Nanobody variants against a phosphoadenosine phosphosulphate reductase domain

The target is a phosphoadenosine phosphosulphate reductase domain-containing protein, and the sequence here may cover just one of its domains.

Target sequence: MTSSPSSLRRKQGIPDPAAWLQARATARELWPDDRLDALVDRTAAEITRTIRGKRTALAWSGGKDSLALQLVAAQAGITEAVLAISELEYPAFLQWVTDYMPDGLTVVSTGQDLDWLAAHPEMLFPQGRYGTRWFTIVNHRGQERYFRDQNLDLLLLGRRHADGNYTGPKGSMIYTNSRGITRYSPLAAWPHEAVFALLERHQVVLPPCYDWPRGYQVGTGAWPARQWTTSVDHGFDEVWQIDPEVIRQAAPTLPQAADWLARTGRA

Starting nanobody (VHH) sequence: EVQLVESGGGLVQPGRSLTLSCAASGFTGPFLFSGWYRQAPGKQRELVAAIFGRYTSYADSVKGRFTISRDNAKNSIYLQMNSLRPEDTALYYCAALGDDSSRLYWGQGTQVTVSS

The predicted pose of the binder on its target:
């Protein structure tokens, strides 16, 4: 599924799948090779200047923006990357990673498994104050561990304003947080269509999540995270559409999965 | 140095069973992914069975006949293959991704031939 114009609002709620498909379909027309080359070369030059003398890697989630970032950052000589995961990732996503992981990628596990989830029921399709905690305990924690272990000065992210992402104070593209982690978002000004045009030109195979329910809204992530669900039942309904076996194999450990299977008459 | 060594392949008759073993060494943490792939002559390599954490997955062509398992104490991955068919004939590879690994590691393969 693809999005249409670069003015799309931050992806929240229930996105229109046809708009995303239209944006993918028109991206190459809006960004012919010479226009796209100019954007890529300008961005790569900015990366080169910004990273001079700095130990740098990129955060590679496998999502569309990190895939585009990888291509642009390679022109600036950056090949080191980190993927932070839990032990509760979709099997299809992990298979896609094993099939397409770039050279220089380090995969870091933060360790959350079914036993951990059973002990932290608020993290199963979390709501309210827990709604973004999966990013904290997996993505940010794993990236921070890698940042420190590799003595990095700078971590590149694929965050973009068109997606409503935070890139830094007052719209800047670079910032250091209170824990000393410096993040740089060189694609911040890129429109959706430029990202898709670059990926299409390089024949990048996208991860399977973009074909799943609300795929562009949810993105990559652990199956219990299914962000922006309205209830545990809504979360399990979406997981069932993606991979019923995830729920079946969780049921011996996770009481909520066993209960859901019984209440819905599924096996 | 990380190494994966397969064993247990051979020539067997249709309908019989075979167990493949994969001994892993040099990994410094738990496996995030463990799997068995196969490649028949003239075909692309395909994933046959995998373990992701506690989750197991199987190709449709082998469901109900093959079982993947892992012995963490022996750092070994197994493929129990029952009711073998001639179309299961292939070179079988073990693959694994460990915590903090920079790549997927592969064994050199063990041949399974199912023939009368």

The site includes a helix running through target Pro91, Leu94, Gln95 and Thr98, the loop just before it, and a strand from Leu105 to Ser109. Target Leu114, Asp115, Trp223, Val246 and Gln249 extend the surface. Residues are numbered sequentially along each chain, not by an antibody scheme. All structures here are predictions, and every binding outcome is inferred from them without measurement.

1. Binder threonine 56, in CDR2, goes to tyrosine. Its backbone hydrogen-bonds to target Gln249. Predicted affinity falls, and the starting design remains the current lead. The variant cannot be placed reliably, so poor accommodation of the ring is only a guess.

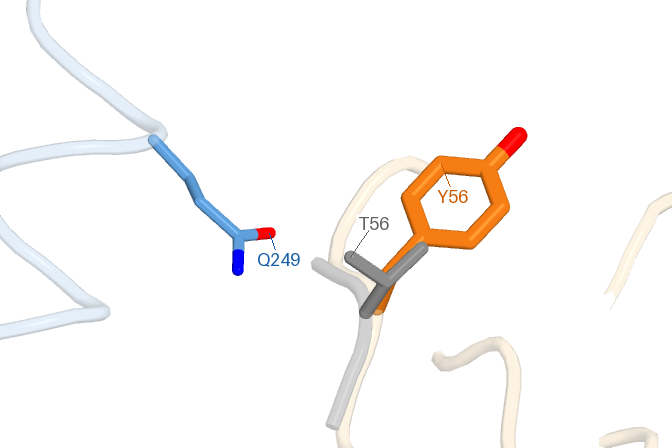
Threonine 56 to tyrosine near target Gln249, with the old side chain gray, the new one orange and the target blue. The close-ups each come from a single predicted structure, whose polar contacts are dashed; the text counts only contacts that most of the models share.

2. Binder phenylalanine 52 goes to histidine. The original CDR2 ring rests against target Pro91, Leu94 and Gln95. Computed binding holds about level, and the mutation is not kept. Histidine retains those neighbors and hydrogen-bonds to Gln95 and the Pro91 backbone, while binder Tyr37 also bonds to Gln95. The new bonds may only repay the cost of taking polar groups out of water.

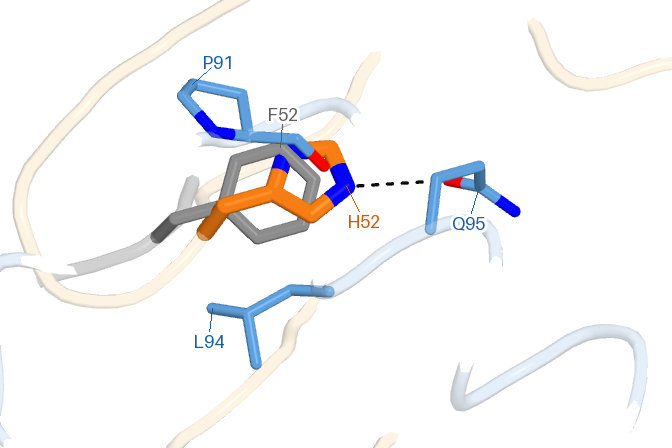
Phenylalanine 52 to histidine, with target Pro91, Leu94 and Gln95.

3. Binder tyrosine 55 goes to threonine. This CDR2 tyrosine lies against target Pro91, Glu245, Val246 and Gln249 and hydrogen-bonds to Asp243. The mutation is expected to hurt and is dropped. No dependable bound structure emerges, but threonine is plausibly too short to span that surface.

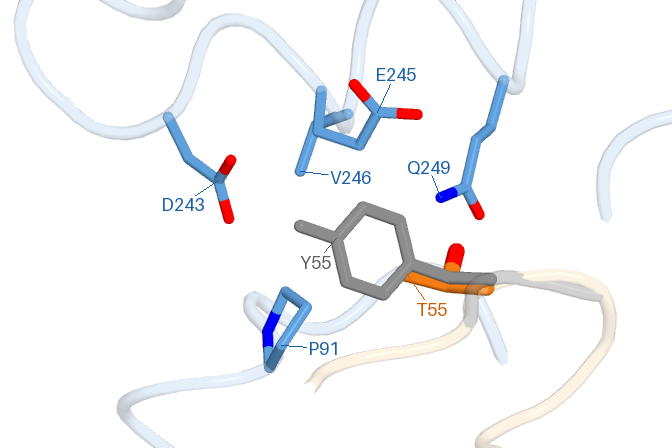
Tyrosine 55 to threonine, with target Pro91, Asp243, Glu245, Val246 and Gln249.

4. Binder tyrosine 55 goes to phenylalanine, removing the hydroxyl from the residue that bonds to target Asp243. Predicted affinity rises, making this the current lead. The ring now contacts target Leu114 and Trp223 alongside Val246 and Gln249, and binder Phe52 shifts from target Pro91 to Glu87 and Glu89. Without a hydroxyl to satisfy, the ring can probably settle into more hydrophobic surroundings.

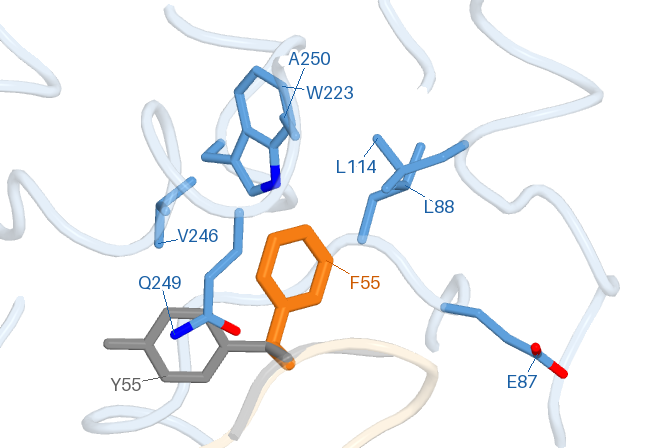
Tyrosine 55 to phenylalanine, with target residues including Leu114, Trp223, Val246 and Gln249.

5. Binder serine 102, a CDR3 residue that only grazes target Leu105 and Thr106, goes to threonine. Computed binding is essentially unchanged, so serine stays. Threonine also brushes target Met101, apparently too lightly to matter.

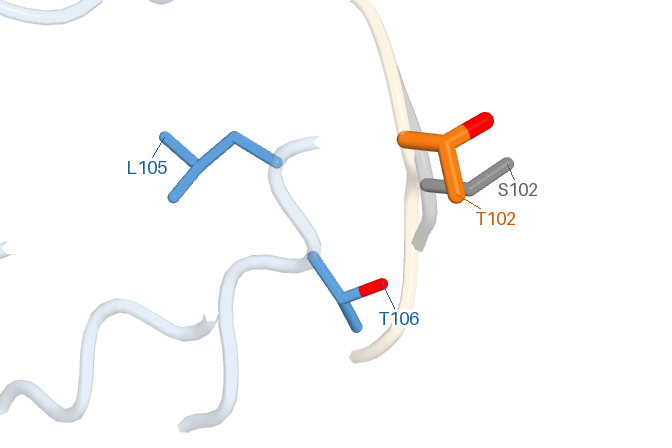
Serine 102 to threonine, with target Leu105 and Thr106.

6. Binder threonine 56, with its backbone bond to target Gln249, goes to asparagine. Computed binding goes down, and threonine is retained. The bond survives, so the contacts do not explain the loss.

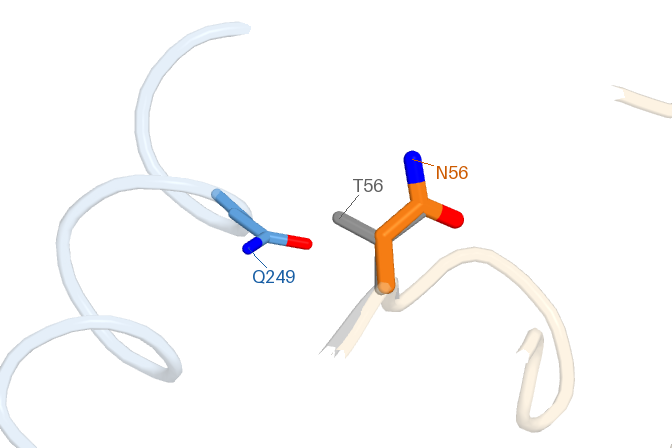
Threonine 56 to asparagine, with target Gln249.

7. Two binder mutations come together: threonine 56 to asparagine and serine 101 to asparagine. Thr56 bonds to target Gln249, while Ser101 in CDR3 pairs backbone to backbone with target Val107. The combination is expected to hurt, and neither is kept. Asn56 preserves its bond, but Asn101 has no stable contact, and binder Asp99 loses its bond to the target Ser109 backbone. A loosened CDR3 may contribute, although Asn56 is already unfavorable alone.

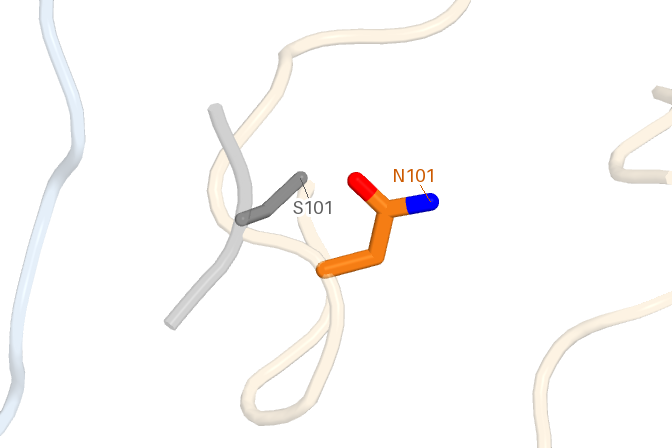
Serine 101 to asparagine, with no target residue near enough to draw.

8. Binder phenylalanine 55 goes to alanine, and aspartate 99 to isoleucine. The ring contacts target Leu114, Trp223, Val246 and Gln249, and the aspartate bonds to the target Ser109 backbone. Predicted affinity falls sharply, and the current lead stands. The model offers no trustworthy placement. Removing a hydrophobic anchor and a polar bond could both be costly, but their shares cannot be separated.

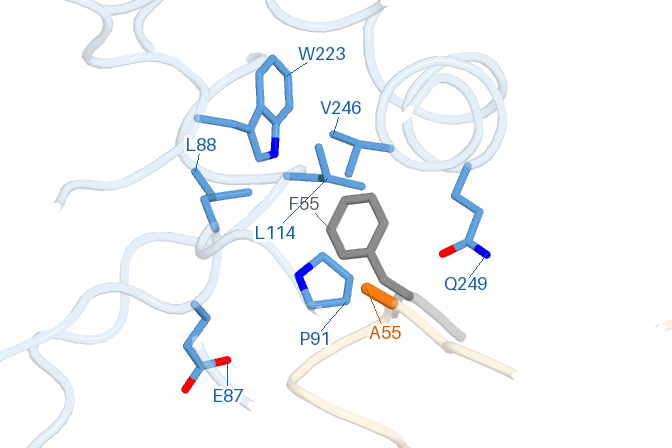
Phenylalanine 55 to alanine, with target residues including Leu114, Trp223, Val246 and Gln249.

9. Binder phenylalanine 52 goes to histidine, and leucine 104 to valine. Phe52 sits against target Glu87, Glu89 and Leu94, and Leu104 in CDR3 against target Thr98. Computed binding goes up, and both mutations enter the current lead. Each position keeps its neighbors, and His52 adds hydrogen bonds to the Glu87 and Glu89 backbones. Binder Phe33 gains contact with target Leu94 and Gln95, while binder Tyr37 trades its bond to Thr98 for packing. Histidine may suit the loop it faces now that Phe55 is present, but the smaller Val104 could also be responsible.

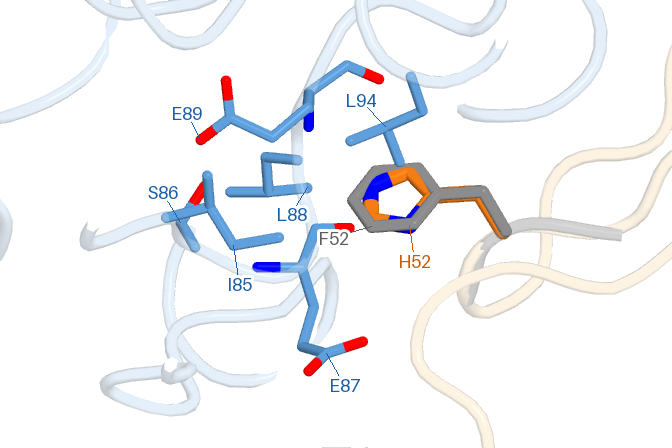
Phenylalanine 52 to histidine, with target Ile85 through Glu89 and Leu94.

10. Binder histidine 52 goes to phenylalanine, and threonine 56 to isoleucine. His52 bonds to the target backbone at Glu87 and Glu89, and Thr56 to target Gln249. The pair is expected to hurt badly and is set aside. Phe52 returns to target Pro91, Leu94 and Gln95, and the packing just gained by binder Phe33 and Tyr37 disappears. Losing the loop bonds probably matters, though Ile56 may add a penalty despite keeping its backbone bond.

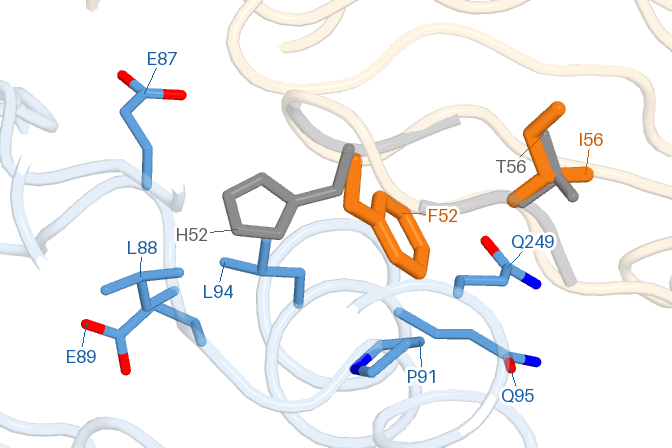
Histidine 52 to phenylalanine and threonine 56 to isoleucine, with target residues including Glu87, Glu89, Pro91 and Gln249.

11. Binder serine 101, paired with the target Val107 backbone, goes to asparagine on its own. Predicted affinity falls, so serine stays. Asn101 merely skims target Thr106, binder Leu32 and Asp99 let go of target Ser109, and binder Leu97 leaves Val107. New links form from binder Arg45 to target Asp99, binder Thr56 to target Gln249, and binder Ser102 to the Val107 backbone. They apparently cannot replace the original fit along the strand.

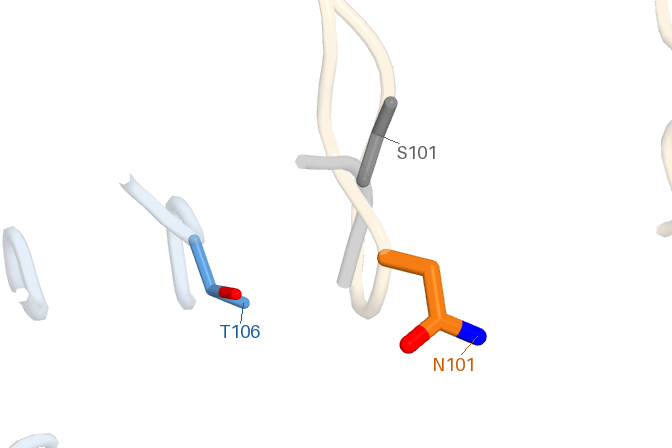
Serine 101 to asparagine, with target Thr106.

12. Binder serine 102, in faint contact with target Met101, Leu105 and Thr106, goes to phenylalanine. Computed binding goes down steeply, and the mutation is discarded. The ring leans on Thr106, binder Tyr37 switches from packing to bonding with target Thr98, and binder Thr56 adds a bond to target Gln249. These contacts do not account for the loss, though the tolerance of threonine suggests a size limit.

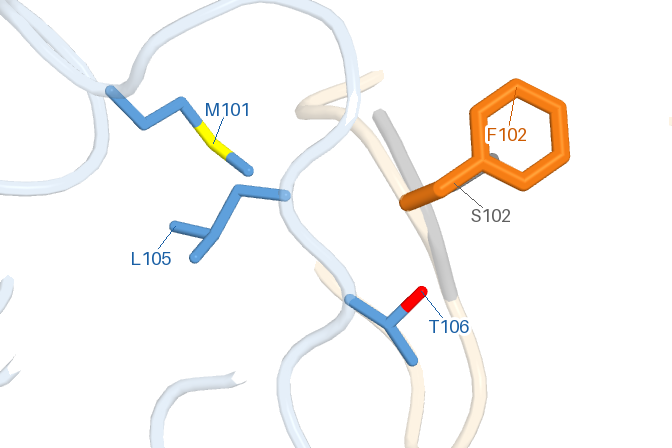
Serine 102 to phenylalanine, with target Met101, Leu105 and Thr106.

13. Binder aspartate 100, in CDR3, goes to glycine. It shares a backbone-to-backbone hydrogen bond with target Val107. Predicted affinity rises greatly, and this becomes the current lead. The bond persists, and binder Leu32 gains contact with target Ile85. Glycine may let the loop meet the strand with less strain, or spare it the cost of partly burying a charge.

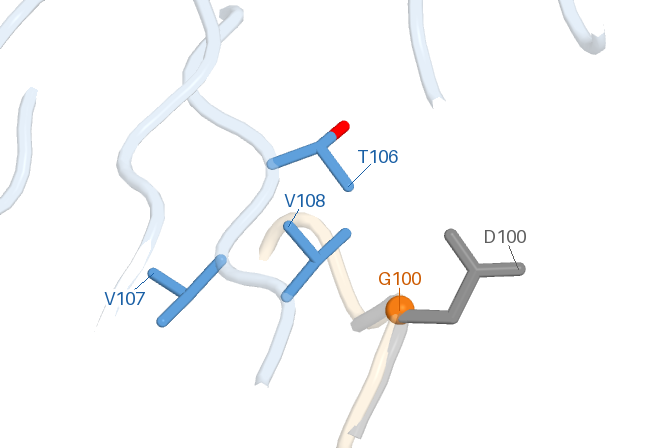
Aspartate 100 to glycine, with target Thr106, Val107 and Val108.

14. Binder phenylalanine 33 goes to tyrosine. This CDR1 ring covers target Leu94, Gln95 and Thr98. Predicted affinity hardly moves, and phenylalanine is retained. Tyr33 gives up Gln95, and binder Tyr37 loses its bond to target Asp99. Meanwhile, binder His52 bonds to the target Leu88 backbone and binder Phe55 reaches target Ala250, so gains and losses may cancel.

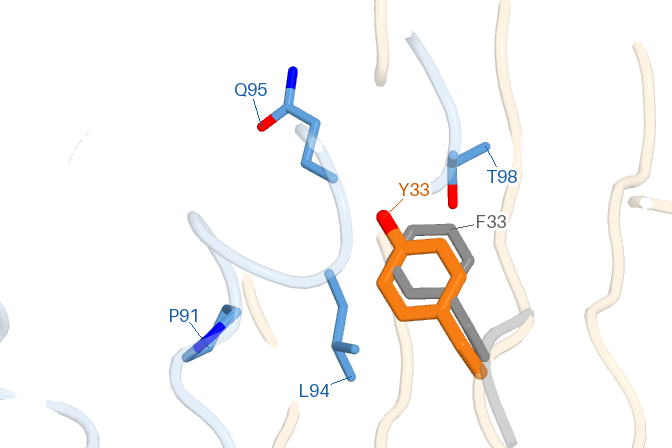
Phenylalanine 33 to tyrosine, with target Pro91, Leu94, Gln95 and Thr98.

15. Binder serine 101, still paired with target Val107, goes to arginine. Computed binding stays about the same, leaving the current lead in place. Unlike asparagine, arginine preserves the backbone bond. Pairing therefore seems to matter more than side-chain size, although the neighboring Gly100 was absent from the asparagine trials.

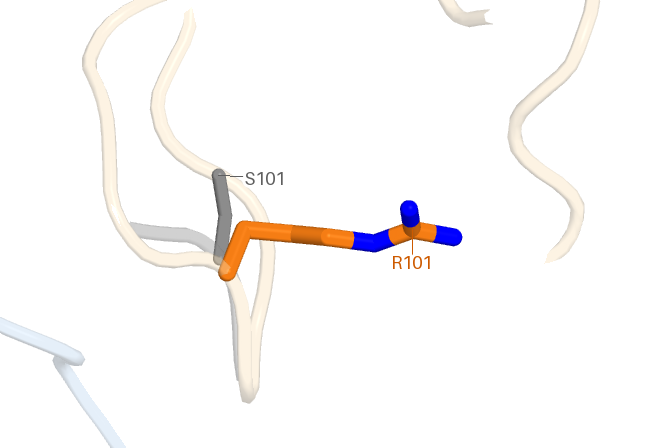
Serine 101 to arginine, with no target residue near enough to draw.

16. Binder leucine 97 goes to lysine, and serine 102 to asparagine. Leu97 in CDR3 nestles against target Met101 and Val107, while Ser102 lightly meets target Met101, Leu105 and Thr106. Predicted affinity falls a long way, and neither mutation is kept. The bound arrangement is uncertain. A charge on a hydrophobic patch is a plausible cause, but Asn102 may also contribute.

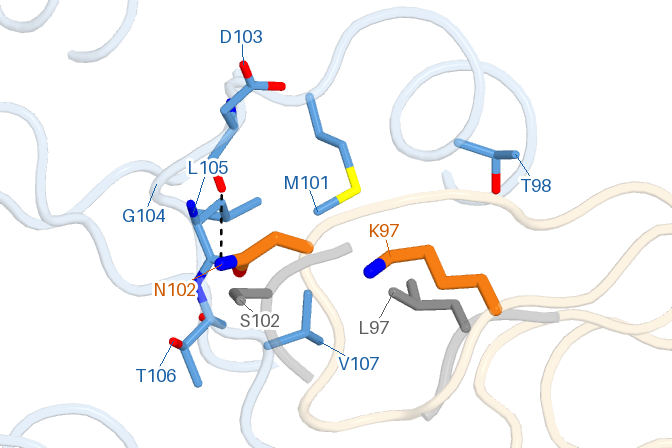
Leucine 97 to lysine and serine 102 to asparagine, with target residues including Met101, Leu105, Thr106 and Val107.

The best design overall comes from trial 13 and carries His52, Phe55, Gly100 and Val104. Its computed binding is far above that of the start, and its interface is predicted with confidence.

Final sequence: EVQLVESGGGLVQPGRSLTLSCAASGFTGPFLFSGWYRQAPGKQRELVAAIHGRFTSYADSVKGRFTISRDNAKNSIYLQMNSLRPEDTALYYCAALGDGSSRVYWGQGTQVTVSS

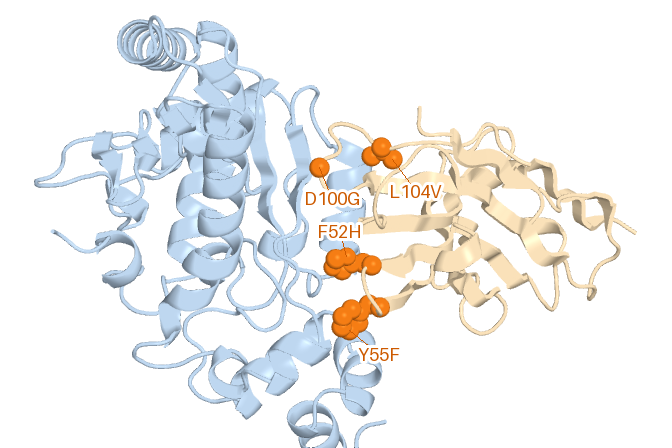
The final complex, with the target pale blue, the binder pale orange and side chains that differ from the start as orange spheres.

In CDR2, the predictions favor a nonpolar aromatic ring at binder position 55, facing target Leu88, Leu114, Trp223, Val246 and Gln249. They also favor His52 bonding to the target loop backbone, though its benefit appears only together with Val104. Threonine is the preferred residue at 56 among those tried. Binder Arg54, never varied, forms a salt bridge with target Asp115. Against the target helix, position 33 accepts either phenylalanine or tyrosine, supported by binder Tyr37, Leu47 and Val104.

In CDR3, the predictions favor backbone pairing with target Val107, using glycine at 100 and a residue that keeps the pairing, such as serine or arginine, at 101. Hydrophobic binder Leu97 and hydrogen-bonding binder Asp99 look worth preserving, although each changes only in a double mutation. The modelled results argue against small residues at 55, larger replacements at 56, asparagine at 101, a bulky ring at 102 and, less certainly, a charge at 97.